The target was Excisionase, with the sequence: MADRHLTMAQVAEILGTTERFPRRLVAERRIVFVKVGRHVRIPESALNAFIDANTVRPISDRRGSLRRAA

The starting design was an 89-residue minibinder: SEKDELARKAGVSRDDFEMLLAIFRVLMLRGLSREEAKREIRRLFRDIRNGNFDEFTRYVVSPEFKEVRKRDAGSKEDLEILRKVVESL

Predicted complex (target, then binder):
């Protein structure tokens, strides 16, 4: 299965943002990217890894930690 | 426009301002009171102004954010609330 290389527009669509947001991620070196000619592309696997790293997982490893303030 | 003026006053880009409107909606959907959501949004405005996008990014990649952006163009009520937050920065 080939890893797709996403444009800024495609990344923005996936995230629900404008293109400014993924451009900032690239500028700040917070996400893996590649250059294809003069264009910056983000591998789909890199985007998924970034989302995972910035999303709270459903199950916490802390003992008795599912307490919520309501 | 009003959004352009408020973003300029807050010292953030127009795009970041619109994402903060969406994040306000995310906070309300998560069950925060209006005052709690305003306090969190104020903190995010200050963070962004200081170049700190860590918490902002966490909200943007959250599953609720995309759903809010698809359904919600930002209400006049939400904009009015964010106006008051910007004025208090």
């Amino acid at each position: 299965m080939a890893d797709r290389h996403l444009t800024m527009a495609q990344v923005a669509e996936i995230l629900g943002t404008t293109e400014r947001f993924p451009r900032r991620l690239v500028a700040e070196r917070r996400i893996v990217f590649v250059k294809v000619g003069r264009h910056v592309r983000i591998p789909e696997s890199a985007l998924n890894a970034f989302i995972d790293a910035n999303t709270v997982r459903p199950i916490s490893d802390r003992r008795g930690s599912l307490r919520r303030a309501a | 426009s009003e959004k352009d003026e408020l973003a300029r006053k807050a010292g953030v880009s127009r795009d970041d301002f619109e994402m903060l409107l969406a994040i306000f909606r995310v906070l309300m959907l998560r069950g925060l009171s209006r005052e709690e959501a305003k306090r969190e949004i104020r903190r995010l405005f200050r963070d962004i102004r200081n170049g700190n996008f860590d918490e902002f990014t966490r909200y943007v990649v959250s599953p609720e954010f995309k759903e809010v952006r698809k359904r919600d163009a930002g209400s006049k009520e939400d904009l009015e609330i964010l106006r008051k937050v910007v004025e208090s920065l």

All structures and effects on binding described here were derived from computational models of the complex rather than from measurement.

The first design carried F56Y in helix 4 of the binder, where the phenylalanine lay against target F21. Predicted binding was weaker than for the starting design, which remained the current lead. No reliable binding arrangement emerged, but the added hydroxyl may have been costly to bury at a nonpolar contact.

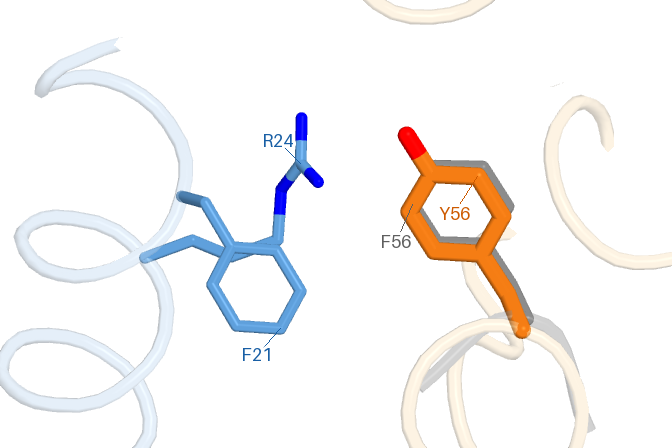
Binder substitution F56Y beside target F21 and R24, with the old side chain in gray, the new one in orange and target residues in blue. Each close-up shows one of several predicted models, with close polar atoms joined by dashes; some don't hold up in repeat predictions, and the text doesn't count them.

One turn earlier in the helix, F53I replaced a ring that rested on target R24. The modelled interface deteriorated, and the binder's position became uncertain. A flat aromatic face can lie along an arginine side chain, an interaction that branched isoleucine probably could not reproduce.

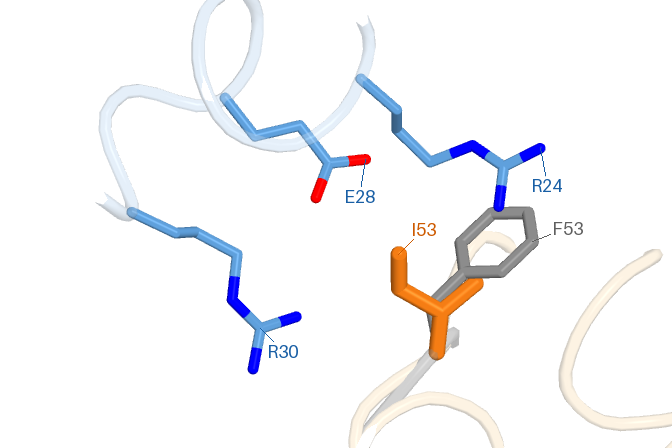
F53I laid onto the earlier design's pose, with target R24, E28 and R30.

T57V exchanged a hydroxyl for a methyl group on a binder residue that touched target F21 and F50. This substitution was predicted to be damaging, and the valine's contacts could not be established. Since the two residues are similar in size, the loss may have reflected a need for some polarity here, despite the aromatic neighbours.

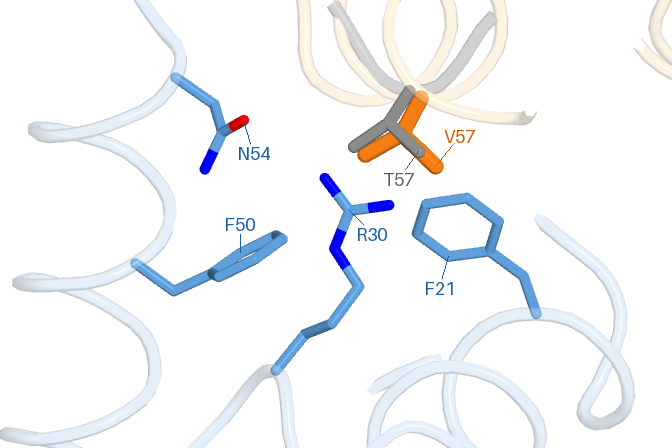
T57V superimposed on the earlier pose, near target F21, R30, F50 and N54.

The next design combined two substitutions, S13M/M19L. Binder S13, in a loop, touched and hydrogen-bonded to target R20, while M19 in helix 2 contacted target T17 and F21. Predicted binding was stronger, and this design became the current lead. The binder shifted on the target: M13 lay against R20 without the hydrogen bond, L19 retained only the T17 contact, and binder D15 gained a salt bridge to R20. Methionine may have suited the aliphatic stem of that arginine, but neither substitution was tested alone, so neither could be credited individually.

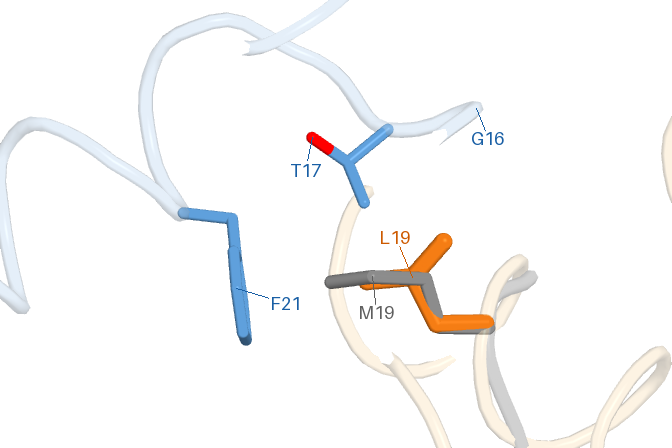
M19L with target G16, T17 and F21, the old binder laid onto the new pose.

On this background, F56I put an aliphatic side chain in place of the binder ring facing target F21. The modelled interface deteriorated sharply, leaving no well-defined complex. Taken with the tyrosine result, this suggested that neither hydrophobicity nor aromaticity alone was sufficient, and that the site favored the particular shape of phenylalanine.

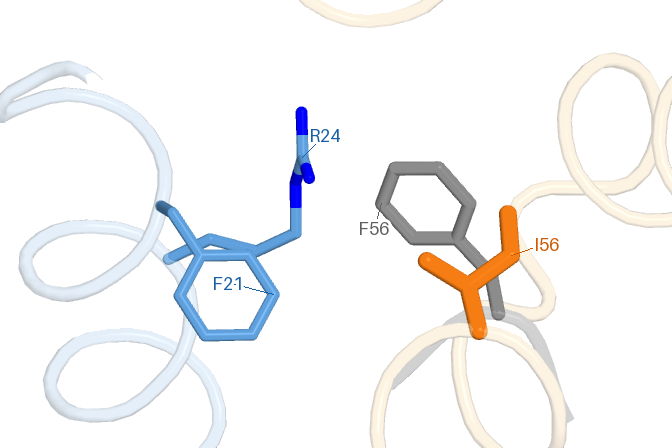
F56I overlaid on the earlier pose, with target F21 and R24.

E55L removed a negative charge from helix 4, at a binder position with no persistent target contact. The substitution was predicted to be advantageous and joined S13M/M19L in the current lead. The leucine had no lasting partner either, so contacts did not explain the gain. An effect on helix stability or local charge was possible.

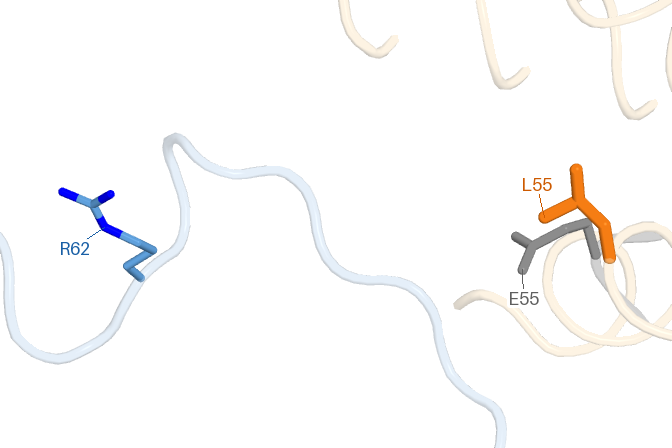
Binder substitution E55L, shown with target R62.

In helix 5, F65P replaced a binder residue that only grazed target L15, G16 and T17. Predicted binding was much weaker, and the binder could not be placed reliably. Proline lacks a backbone amide hydrogen and may have distorted this helix, from which binder K66 and R69 had hydrogen-bonded to the backbone of target I14 and G16 in the starting model.

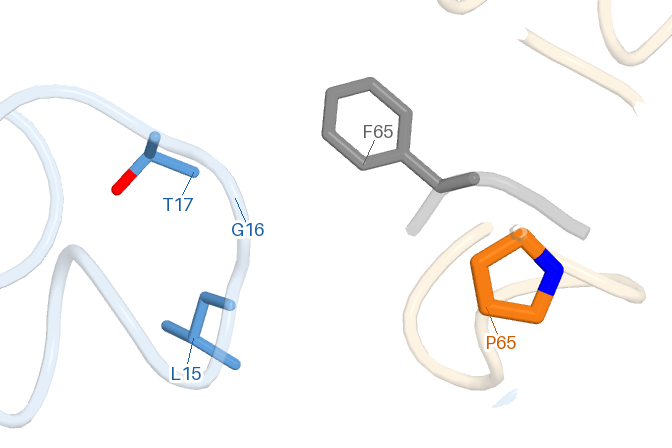
F65P laid onto the earlier pose, beside target L15, G16 and T17.

P63T altered a nearby binder loop, where the proline contacted target T55. Relative to the current lead, the modelled interface deteriorated. Threonine formed no consistent contact, and binder K66 also lost its packing against target I14. The rigidity of proline had perhaps helped to position the following helix.

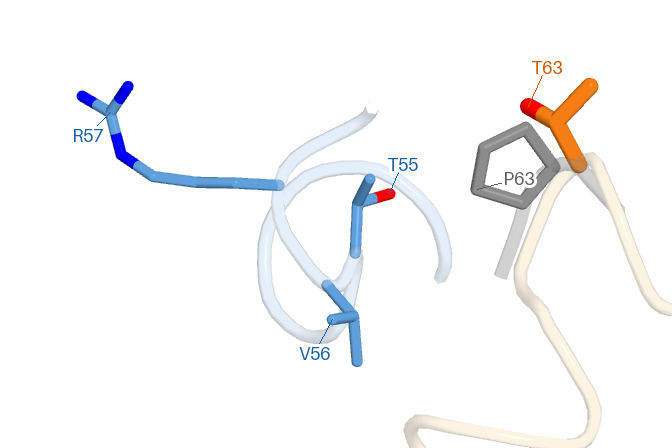
Binder substitution P63T with target T55, V56 and R57.

V60F enlarged a helix 4 residue that sat against target F21. It was predicted to be severely damaging, with no dependable docking geometry. Binder F56 and T57 shared the same target ring, and there was probably too little room for another bulky side chain.

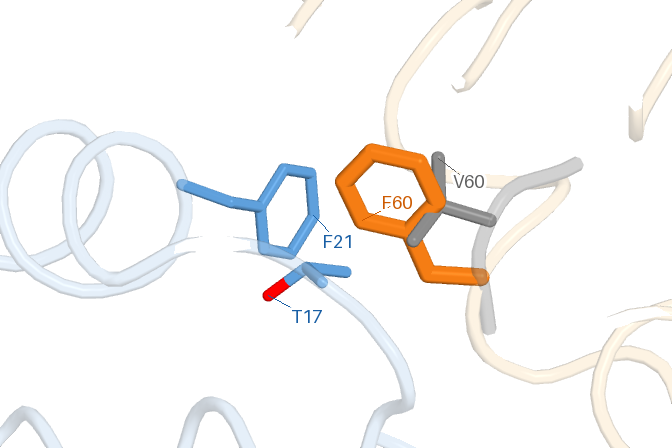
V60F superimposed on the earlier pose, with target T17 and F21.

At the adjacent binder position, V61K introduced a long, charged side chain where valine touched target F50 and N54. Much weaker binding was predicted, and the lysine's partners remained undefined. The likely cost was that of stripping water from a charge beside an aromatic surface, together with the loss of compact nonpolar packing.

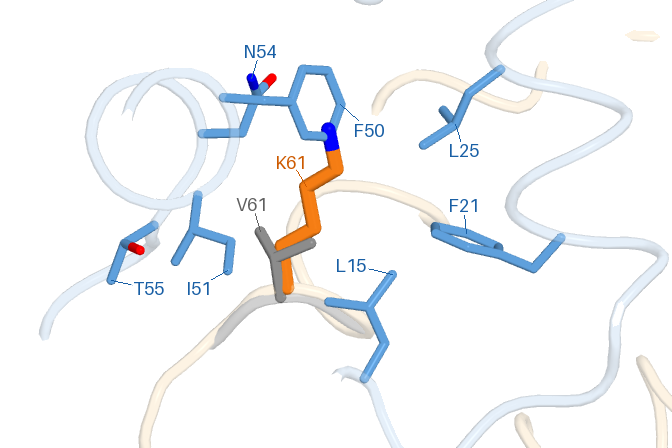
V61K overlaid on the earlier pose, among target L15, F21, L25, F50, I51, N54 and T55.

F53H placed a smaller, more polar ring at the binder position that lay on target R24. The modelled interface deteriorated markedly. Histidine nevertheless kept the R24 contact and added a hydrogen bond to target E28, so the contacts alone did not account for the result. Its ring may have offered arginine a poorer surface, for which one hydrogen bond did not compensate.

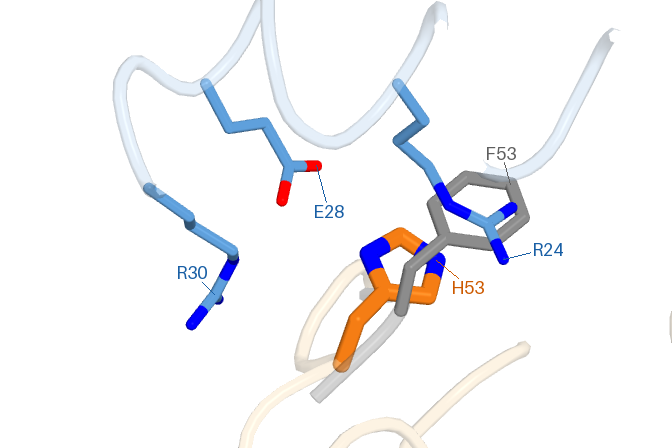
Binder substitution F53H with target R24, E28 and R30.

In helix 2, L19K replaced the binder leucine that contacted target T17. Predicted binding fell far below that of the current lead, and no trustworthy arrangement was obtained. Methionine and leucine had both been accommodated here, which suggested that the site required a nonpolar side chain and could not readily bury a charge.

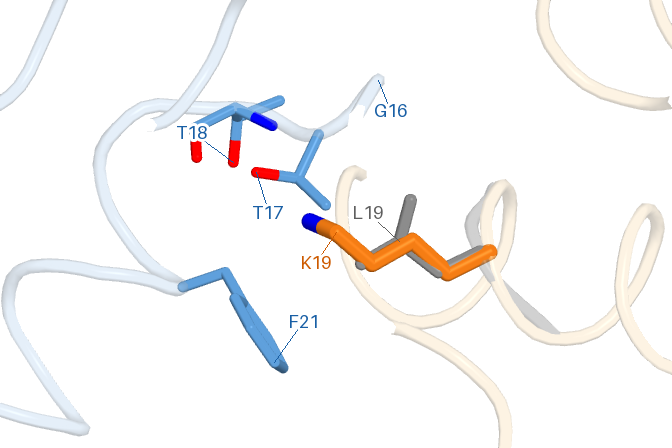
L19K laid onto the earlier pose, near target G16, T17, T18 and F21.

F53R put a positive charge where the binder's phenylalanine met target R24. This was predicted to be highly damaging, and the binding mode was unresolved. Repulsion between the two arginines may have compounded the loss of the ring.

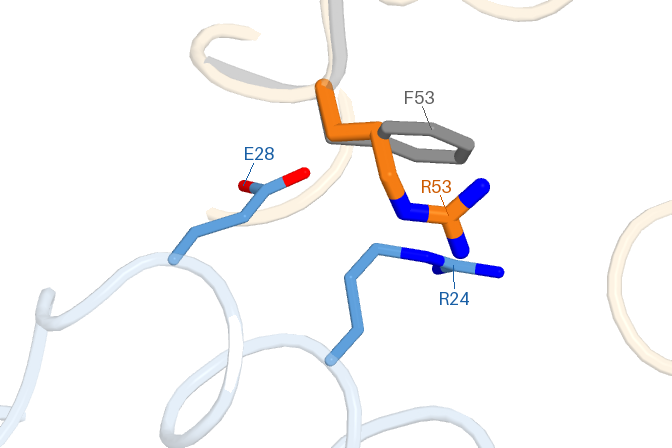
F53R superimposed on the earlier pose, with target R24 and E28.

F53E presented the opposite charge at the same contact with target R24. Predicted binding was again much weaker, without a credible complex. Although a salt bridge was conceivable, glutamate would also have been near target E28. Together, the isoleucine, histidine, arginine and glutamate variants implied that a broad, nonpolar aromatic face mattered more than charge.

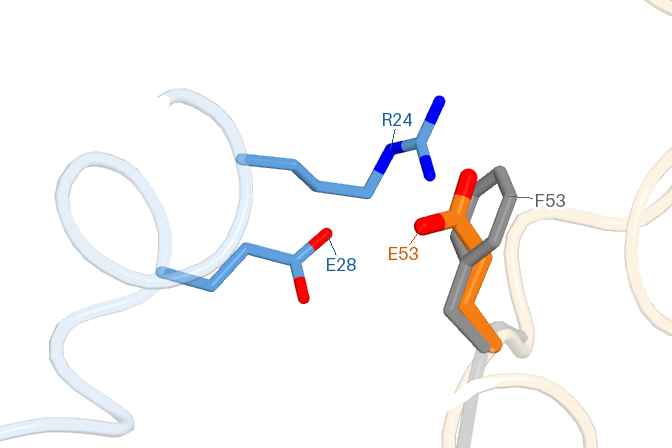
F53E overlaid on the earlier pose, with target R24 and E28.

D54Y/F56W changed both the binder aspartate that formed a salt bridge with target R30 and the phenylalanine against target F21. The modelled interface deteriorated greatly, and neither new side chain could be located with certainty. Tyrosine could not preserve the ion pair, and tryptophan may have been too large for the site, but their effects could not be separated.

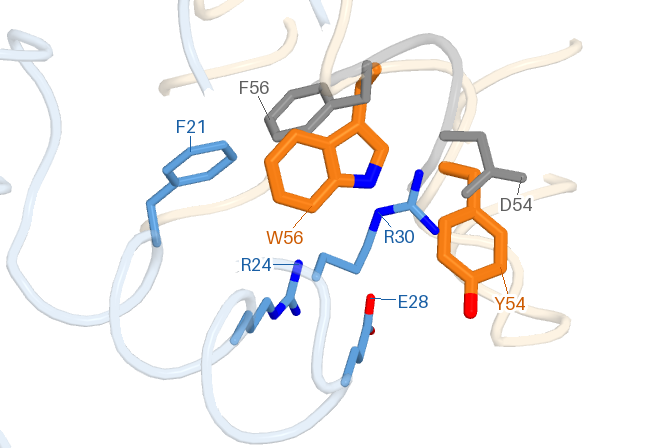
Binder substitutions D54Y/F56W with target F21, R24, E28 and R30.

R58Y replaced a helix 4 arginine that touched target N54 and V56. Predicted binding was much stronger, and the substitution was retained. The binder shifted, with the tyrosine lying along target loop residues T55, V56, R57 and P58. Binder E40 gained a salt bridge to target R57, and binder D54 reached target P58. Broad packing against the loop and removal of a positive charge near R57 probably outweighed two apparent costs: binder R43 came close to that like-charged arginine, and binder P63 lost contact with target T55.

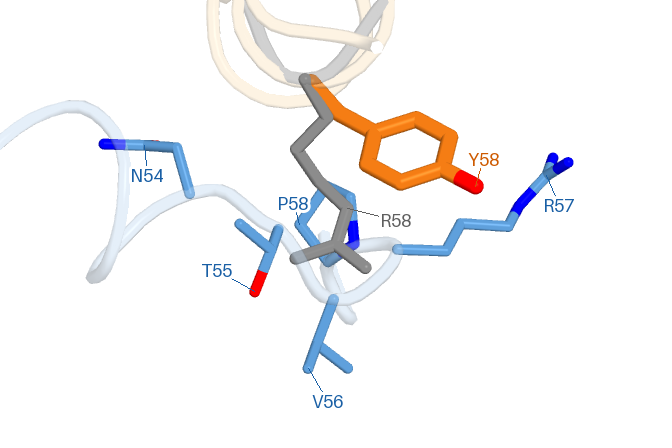
R58Y with target N54, T55, V56, R57 and P58, the old binder laid onto the new pose.

The best design overall thus carried S13M/M19L/E55L/R58Y, and it had a well-defined modelled interface and much stronger predicted binding than the starting design. Its sequence was: SEKDELARKAGVMRDDFELLLAIFRVLMLRGLSREEAKREIRRLFRDIRNGNFDLFTYYVVSPEFKEVRKRDAGSKEDLEILRKVVESL

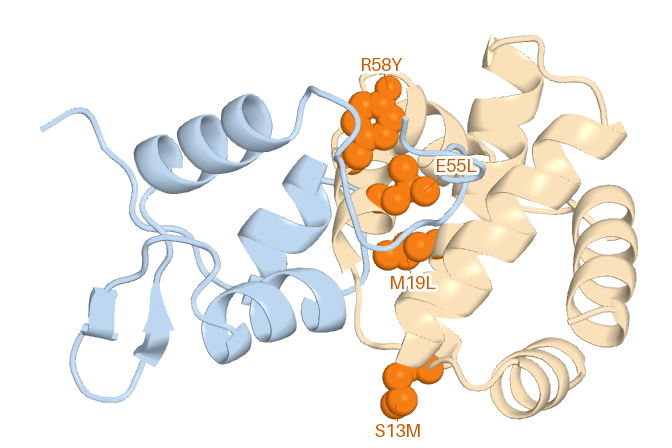
The whole final complex, with the target in pale blue, the binder in pale orange and side chains that differ from the start as orange spheres.

Taken together, the predictions favored a closely fitted helix 4 across the target's aromatic surface. Binder F56, T57 and V60 surrounded target F21, with T57 also reaching F50, while binder V61 met target I51 and N54. The preferred side chains were phenylalanine at 56, threonine at 57 and compact valines at 60 and 61. Around this core, the models favored phenylalanine at 53 against target R24 and tyrosine at 58 along the target's T55–P58 loop, which binder L55 also touched in the final complex.

At the periphery, the favored design paired acidic binder residues with target arginines: D16 with R24, D54 with R30 and E40 with R57. Nonpolar binder M13 and L19 covered target R20 and T17, binder D15 hydrogen-bonded to target T18, and binder K66 and R69 engaged the target backbone at I14 and G16. The predictions argued against placing charge at binder positions 19, 53 or 61, adding bulk at 60, replacing the phenylalanines at 53 and 56, removing the loop proline at 63, or introducing a helical proline at 65.